The target is EMBRYO DEFECTIVE 1674-like, a protein from Solanoideae.

Target sequence (residues cited without a prefix): MAEANSFTLSSSFLKQVYLYDWWLIKADIGDGSKRLGVGGFTAKERPDGRVFHSTTIAKRRDTTTLVTVDGITILLSGFINRCRTLQNGFSSEVLKLF

Starting antibody Fv (heavy chain H: and light chain L:, each numbered sequentially): VH: QVQLQESGPGLVKPSETLSLTCTVSGGSKILFFNYWGWIRQPPGKGLEWIGSIYSSGRTSYNPSLKSRVTISVDTSKNQFSLKMNSMTAADTAVYYCARIDDFYFRGSSRFSTSYLQYWGQGTLVTVSS VL: QSALTQPPSVSGAPGQRVAISCTGSSANIGGGNAVHWYQQLPRTAPKLLIYGNNKRPSGVPDRFSGSQSGTSASLVITGLQPEDEADYFCQSDDSRDYSIVFGTGTKVTVL

Folding the sequences together gives this model.
Amino acid sequence: MAEANSFTLSSSFLKQVYLYDWWLIKADIGDGSKRLGVGGFTAKERPDGRVFHSTTIAKRRDTTTLVTVDGITILLSGFINRCRTLQNGFSSEVLKLF
Amino acid sequence: QVQLQESGPGLVKPSETLSLTCTVSGGSKILFFNYWGWIRQPPGKGLEWIGSIYSSGRTSYNPSLKSRVTISVDTSKNQFSLKMNSMTAADTAVYYCARIDDFYFRGSSRFSTSYLQYWGQGTLVTVSS
Amino acid sequence: QSALTQPPSVSGAPGQRVAISCTGSSANIGGGNAVHWYQQLPRTAPKLLIYGNNKRPSGVPDRFSGSQSGTSASLVITGLQPEDEADYFCQSDDSRDYSIVFGTGTKVTVL
């Protein structure tokens, strides 16, 4: 089956997105505030130039599963990309939580 | 103030391999998270994306060129490189390297889109028998 | 490789308005992927002109504007000046294979 990562087609259904080599982001929610989000590559193998960025994380179901405020389930693969997370302005203390 | 410079031979014989290097300088390093690309433009023609590499080593290639293209990065030298096998006259073009940045729309979860923020000046590669 | 479609040329007198169309499909522009624009002056490298459909980098005059609707995008130059004579390329992403896809290019001639 082709890549099954989420998109907004038939927006009434919950979608899942797998993220590889993932990192934290400060999601801009349009009111000037920043909230915790996540980014990453949507395919395990090359060729994958597609990066996905979430909006605000609403909850963490478990160590590898996040749910966004826009209803997307994020499935994290592998360890956090520490360097990219730090480049996005997070402290090394935040990295200890993941 | 990022500066990119292509280097390599300007003349390649048919069937041989093109090897180009892009050196990045100025206020930006090839950091672990930057996205870098190669683009070509045959004389008098349009732009064609060849491929891209994240500094982590992840690559993406134009499907029509994928079988003969390899892109690599050397972060210690602030360089990334293009190899293209089996060159023909149709591959004669100006070759550009570029830094690619991600764009995201606000307010929702989305795939990034890519744009070419900084371009090198280009190098002409002629394939001649 | 399939490209985004642009008119081969447009022209206008100094001070006039010109518009350049960029037509894609549901697999790129119509899939919600942003459109970016580049200006290529004669014998120079392309330069980013518009990104994210309608955003101008620092140093780009506000007489350049972009828009997107459906499967198409448009670059508008108002107050056309002689130095605007150049080739203009649109660019987006293909949602299916992650390719960077350029438009066919438009030569703007200032009469």

All structures and binding outcomes here are predictions from modeled interfaces, not measurements.

## Round 1: H:S60D + H:S109Y

H:S60 only grazed the target's P47 and D48. H:S109, in CDR-H3, lay against F52 and S54 and hydrogen-bonded to D70 and the T55 backbone. Predicted affinity decreased sharply from the starting design, which remained the incumbent. The variant could not be placed reliably. Tyrosine may have overfilled the serine's site, or aspartate may have repelled D48.

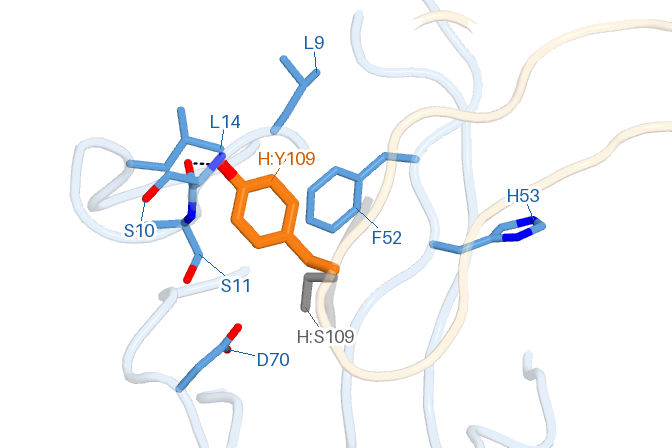
H:S109Y near target F52, H53 and D70, with the old side chain gray, the new one orange and target residues blue. The close-ups each come from a single predicted structure, whose polar contacts are dashed; only those that persist from model to model count as bonds in the text.

## Round 2: H:Y61I + H:Y104M + H:S109R + L:D94E

H:Y104 rested on and hydrogen-bonded to the target's H53, and H:S109 held D70 and T55. The other residues had no lasting target contact. The set was expected to hurt greatly and was dropped. No dependable pose emerged. Arginine could in principle pair with D70, but its length may not have suited the site; any of the other mutations could also have been responsible.

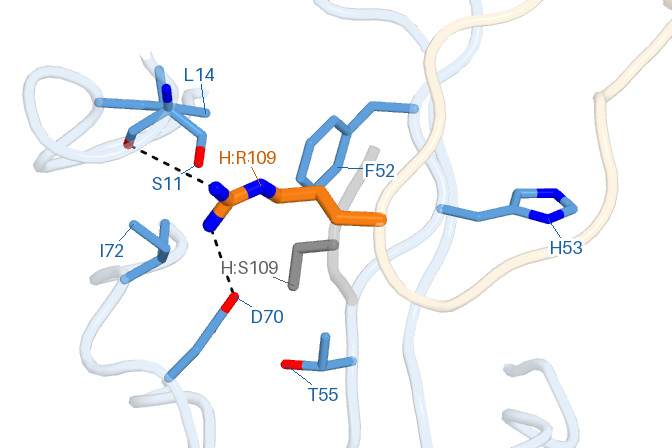
H:S109R with target F52, H53, T55 and D70.

## Round 3: H:Y35Q + H:S109T

H:Y35 brushed G49, while H:S109 sat in its polar niche by D70. The pair came out behind in the prediction and was discarded. Its binding mode was uncertain. Threonine keeps the hydroxyl but adds a methyl branch, so even that much bulk may have been unwelcome, although losing the tyrosine could equally explain the result.

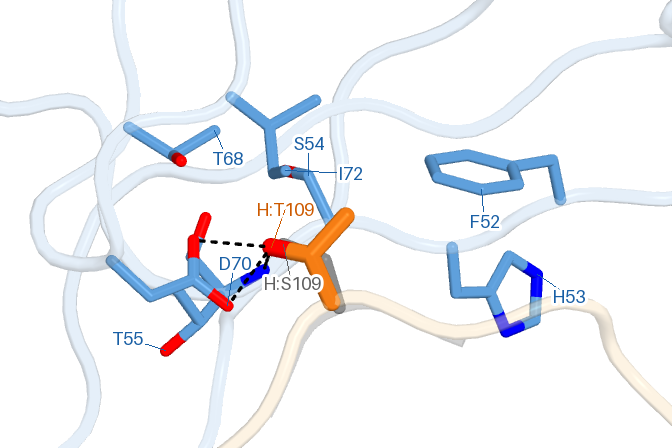
H:S109T with target S54, T55 and D70.

## Round 4: H:S112F

H:S112 lay against V51 and bonded to its backbone through both main chain and hydroxyl. Phenylalanine was predicted to be harmful, and serine stayed. The model found no convincing placement. A large ring probably could not fit where the two backbones approached so closely.

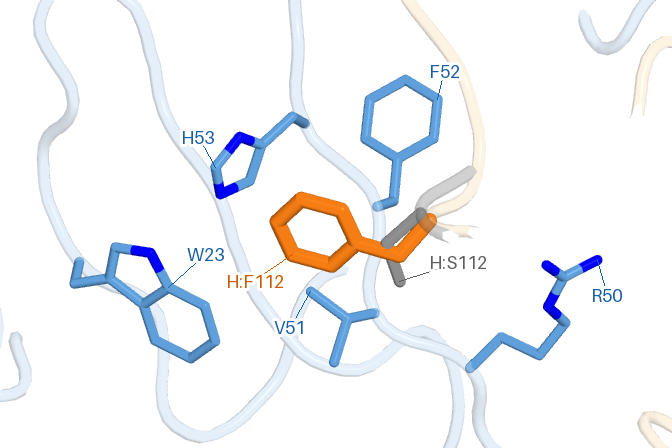
H:S112F beside target R50, V51 and F52.

## Round 5: H:F111W

H:F111 nestled among N5, T42, R50 and F52. The mutation was predicted to be harmless but brought no gain, and was not kept. Tryptophan retained these partners except N5. H:Y104 reached I25, and H:S112 traded a hydrogen bond with V51 for one with H53. The site apparently had room for a larger ring without rewarding it.

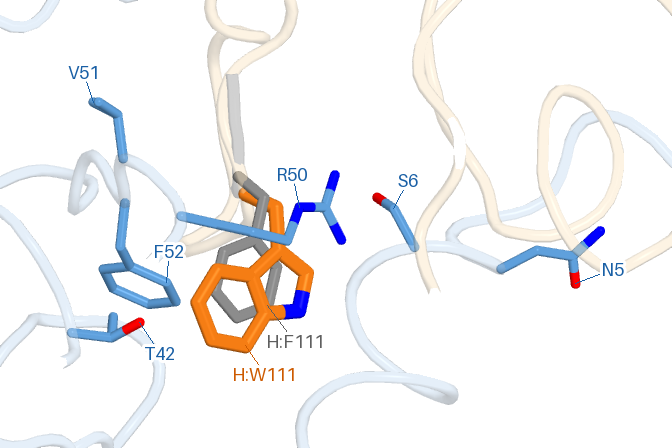
H:F111W among target T42, R50 and F52.

## Round 6: H:R110G

H:R110 engaged the target through a main-chain hydrogen bond to H53. Predicted affinity increased greatly, and this variant became the incumbent. Glycine preserved that bond, while H:D102 gained contact with H53 and H:Y104 with I25. Less favorably, H:S112 lost a bond to V51 and H:R106 neared the like-charged K34. Removing a long side chain with no steady partner probably let the loop settle more comfortably, helped by glycine's conformational freedom.

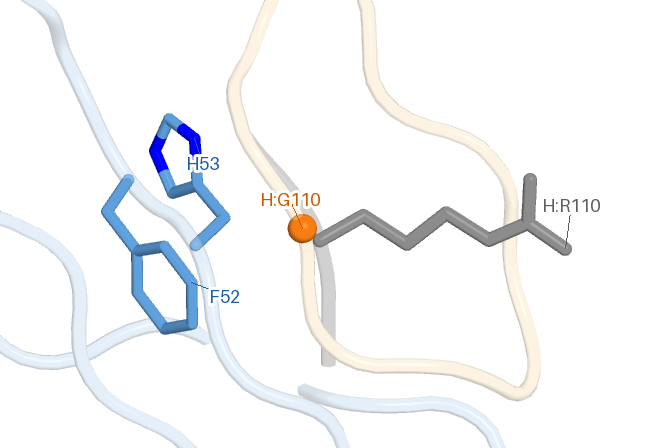
H:R110G beside target F52 and H53.

## Round 7: H:F32G + H:D102E + H:R106P + H:S108K

In the incumbent, H:F32 had no stable partner, and H:S108 skimmed H53, T55 and D70. H:D102 touched V51 and H53 and formed a salt bridge with R84. H:R106 paired with D28 but lay near K34. Together the mutations were expected to help, and all were carried forward.

Glutamate kept V51 and the R84 bridge, while the new glycine and lysine made little or no contact. Proline rested on D28, giving up the salt bridge but also the repulsion from K34, and neighboring H:G107 formed a backbone bond with D28. A stiffer loop may have favored this arrangement, though this round alone could not assign credit.

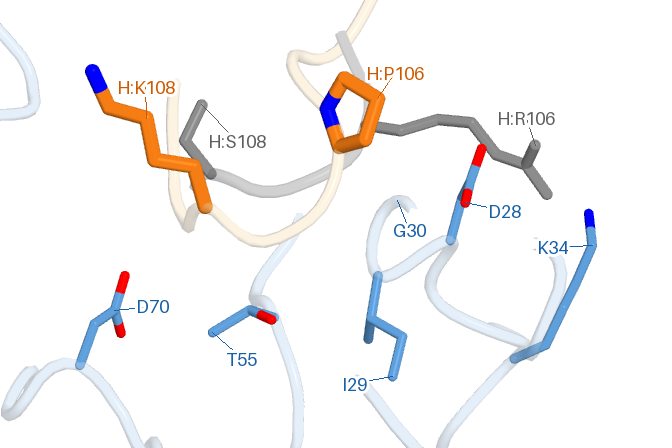
H:R106P and H:S108K with target D28, K34, T55 and D70.

## Round 8: H:T59L

H:T59, in CDR-H2, made only glancing contact with P47. Predicted affinity was essentially unchanged, so the incumbent stood. Leucine brushed R46, P47 and D48, probably burying too little surface on this polar loop to matter.

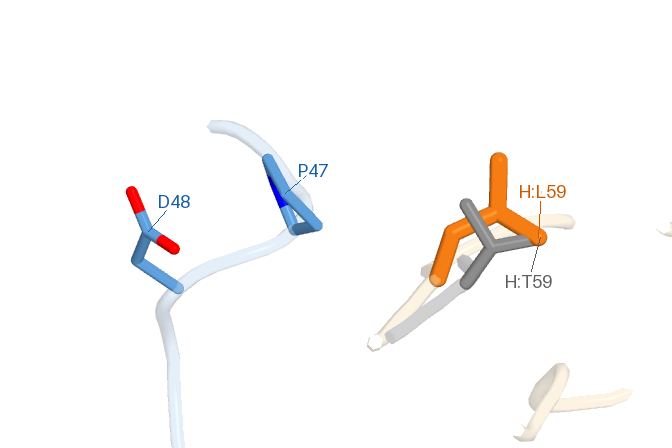
H:T59L near target P47 and D48.

## Round 9: H:F33H + H:Y35D + H:R58S + H:Y104T

H:F33 covered the helical residues C83, R84 and Q87. H:Y35 contacted V51, H:Y104 contacted H53, and H:R58 leaned on F41 while bonding to the A43 backbone. The combination was predicted to be harmful and was rejected.

The pose shifted. Threonine still met H53, but histidine and serine only grazed the target, aspartate lost V51, and H:Y54 lost F41 and R84. Making several large side chains smaller or more polar likely removed too much packing at once.

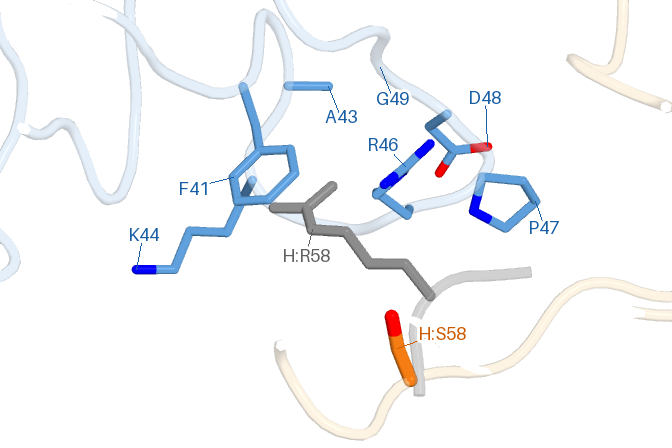
H:R58S with target F41, A43 and R46.

## Round 10: H:T59I

H:T59 again started at the fringe of P47. This variant came out level in the prediction and was set aside. Isoleucine touched P47 just as lightly, suggesting, as leucine had, that extra hydrophobicity offered little here.

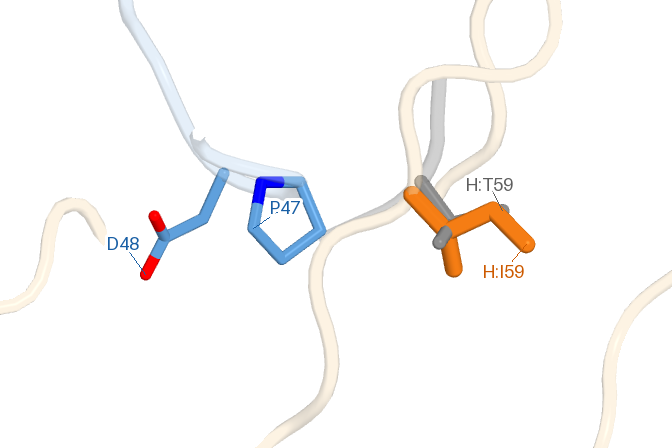
H:T59I near target P47 and D48.

## Round 11: H:Y104S + L:S95D

H:Y104 rested against H53, and L:S95 lay just within reach of R50. The pair was expected neither to help nor to hurt, and was not adopted. Serine hydrogen-bonded to H53 and aspartate formed a salt bridge with R50, but H:Y35 lost V51 and H:Y54 its bond to R84. Gains and losses may have canceled, particularly as exposed polar pairs must compete with water.

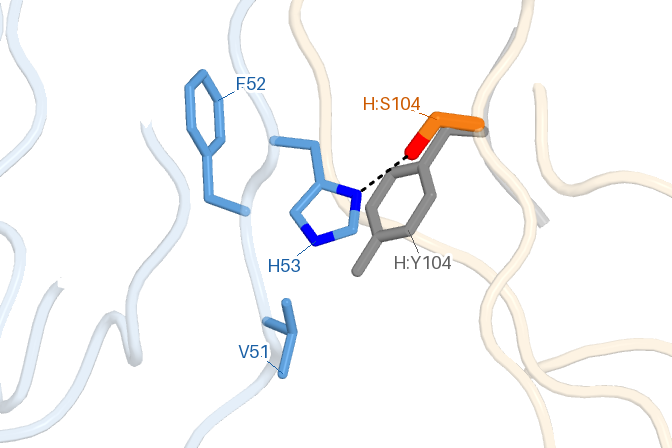
H:Y104S beside target V51, F52 and H53.

## Round 12: H:F111L + L:D93Y

H:F111 contacted L14, T42, R50 and F52, whereas L:D93 scarcely reached R50. The pair came out ahead in the prediction and became the incumbent.

Leucine kept R50 and F52, and the new tyrosine settled against R50. Meanwhile L:Y98 left R50, and H:E102 lost V51 and its R84 salt bridge. An aromatic face suits arginine's flat charged group, and the smaller leucine may have made room for it, but neither mutation was tested alone.

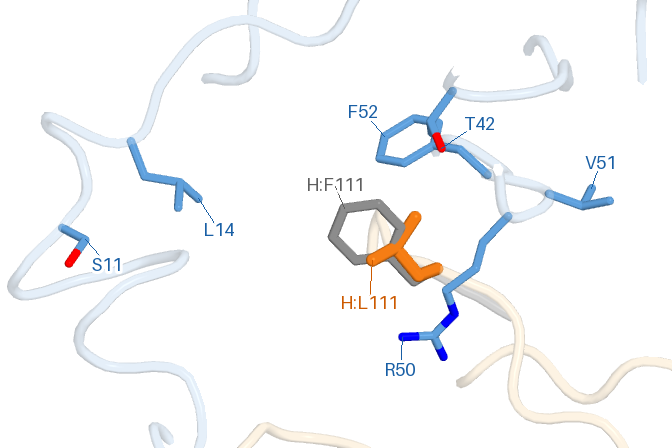
H:F111L with target L14, T42, R50 and F52.

## Round 13: H:Y54F + H:Y104W + H:G107K + H:G110F

H:Y54 touched F41 and hydrogen-bonded to R84, and H:Y104 spanned V51 and H53. H:G107 and H:G110 made backbone bonds to D28 and H53, respectively. Predicted affinity decreased steeply, and none of the mutations was retained.

H:F54 touched F41 and R84 without the hydrogen bond, and H:W104 bonded to H53 but left V51. H:F110 kept its backbone bond and reached S6 and F7. H:K107 moved against G30 and lost the D28 bond, while H:P106 also lost D28. Bulk in place of the glycines may have distorted the loop, though the blame could not be divided.

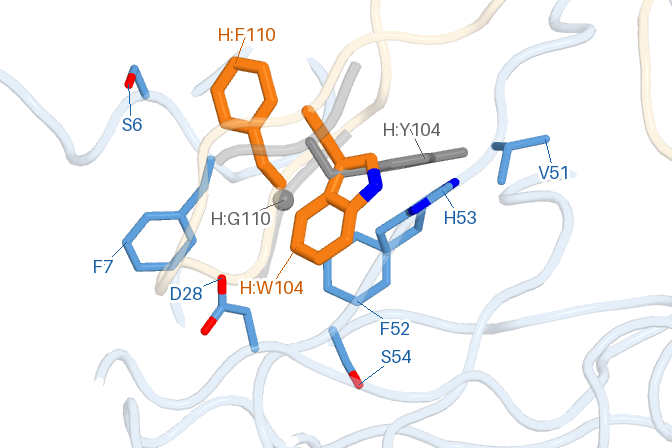
H:G110F and H:Y104W with target S6, F7, V51 and H53.

## Round 14: H:S112A

H:S112 bonded to R50 and V51 through its main chain, and to the V51 backbone through its hydroxyl. Alanine was predicted to be harmless, with no advantage, so serine remained. The main-chain bonds and V51 packing survived, and H:Y104 gained a bond to H53. Read alongside round 4, this suggested that small size mattered more than the hydroxyl.

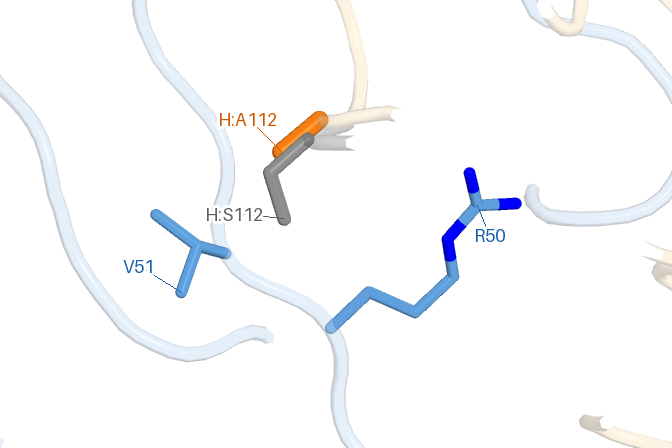
H:S112A beside target R50 and V51.

## Round 15: H:P106R

H:P106 lay against D28, and this mutation restored the original arginine. The reversion was expected to hurt badly, and proline was kept. No trustworthy pose was obtained. This isolated proline's value in the incumbent, where its constraint on the loop plausibly outweighed a possible salt bridge. Earlier designs had accommodated arginine, so the effect may have depended on the surrounding mutations.

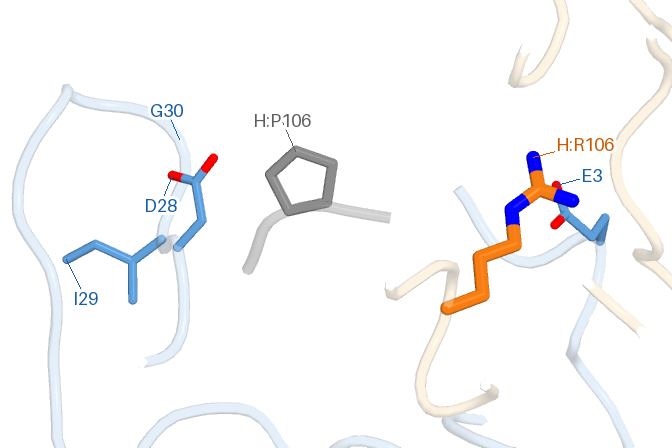
H:P106R, with the variant laid onto the earlier design's pose, near target D28, I29 and G30.

## Round 16: H:L31F

H:L31, in CDR-H1, had no persistent target contact. The prediction showed no real change, and the incumbent held. Phenylalanine found no partner either, apparently lying too far from the target.

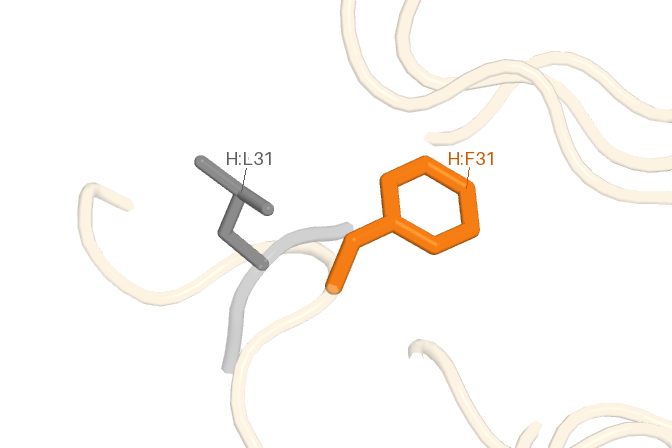
H:L31F, with no target residue close enough to be drawn.

## The final design and the target's preferences

The best design was that of round 12, carrying H:F32G + H:D102E + H:R106P + H:S108K + H:R110G + H:F111L + L:D93Y. It came out far ahead of the start in the prediction, with a confidently modeled interface.

Final sequence: VH: QVQLQESGPGLVKPSETLSLTCTVSGGSKILGFNYWGWIRQPPGKGLEWIGSIYSSGRTSYNPSLKSRVTISVDTSKNQFSLKMNSMTAADTAVYYCARIDEFYFPGKSGLSTSYLQYWGQGTLVTVSS VL: QSALTQPPSVSGAPGQRVAISCTGSSANIGGGNAVHWYQQLPRTAPKLLIYGNNKRPSGVPDRFSGSQSGTSASLVITGLQPEDEADYFCQSYDSRDYSIVFGTGTKVTVL

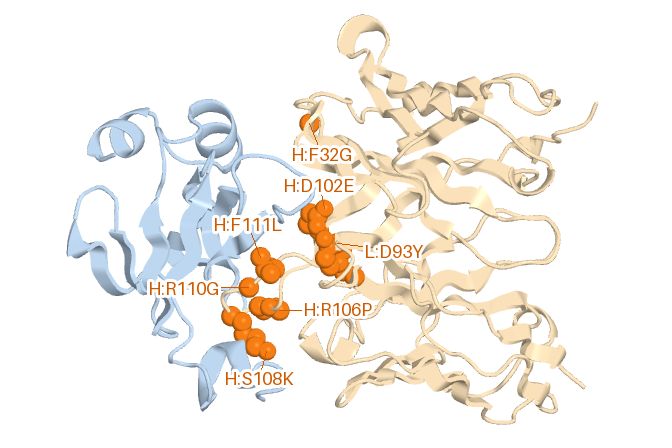
The final complex, with the target pale blue, the binder pale orange and side chains that differ from the start as orange spheres.

The predictions favored a CDR-H3 whose backbone could lie close against the target's V51–H53 strand and D28. The clearest preferences were glycine at H:110, proline at H:106, and serine or alanine at H:112. Glycine at H:107 and serine at H:109, bonded to T55 and D70, also appeared worth keeping, although they were only replaced alongside other mutations.

Around this loop, the favored design offered larger packing surfaces: hydrophobic H:L111 against F52 and R50, L:Y93 against R50, H:Y35 and H:Y104 over V51, and H:F33 on the helix. H:Y54 and H:R58 covered F41 while bonding to R84 and D21, respectively.

The predictions argued against crowding the small CDR-H3 positions or stripping several surrounding contacts together. Added hydrophobic bulk at peripheral H:31 and H:59 earned nothing, and a salt bridge was no guarantee of higher predicted affinity.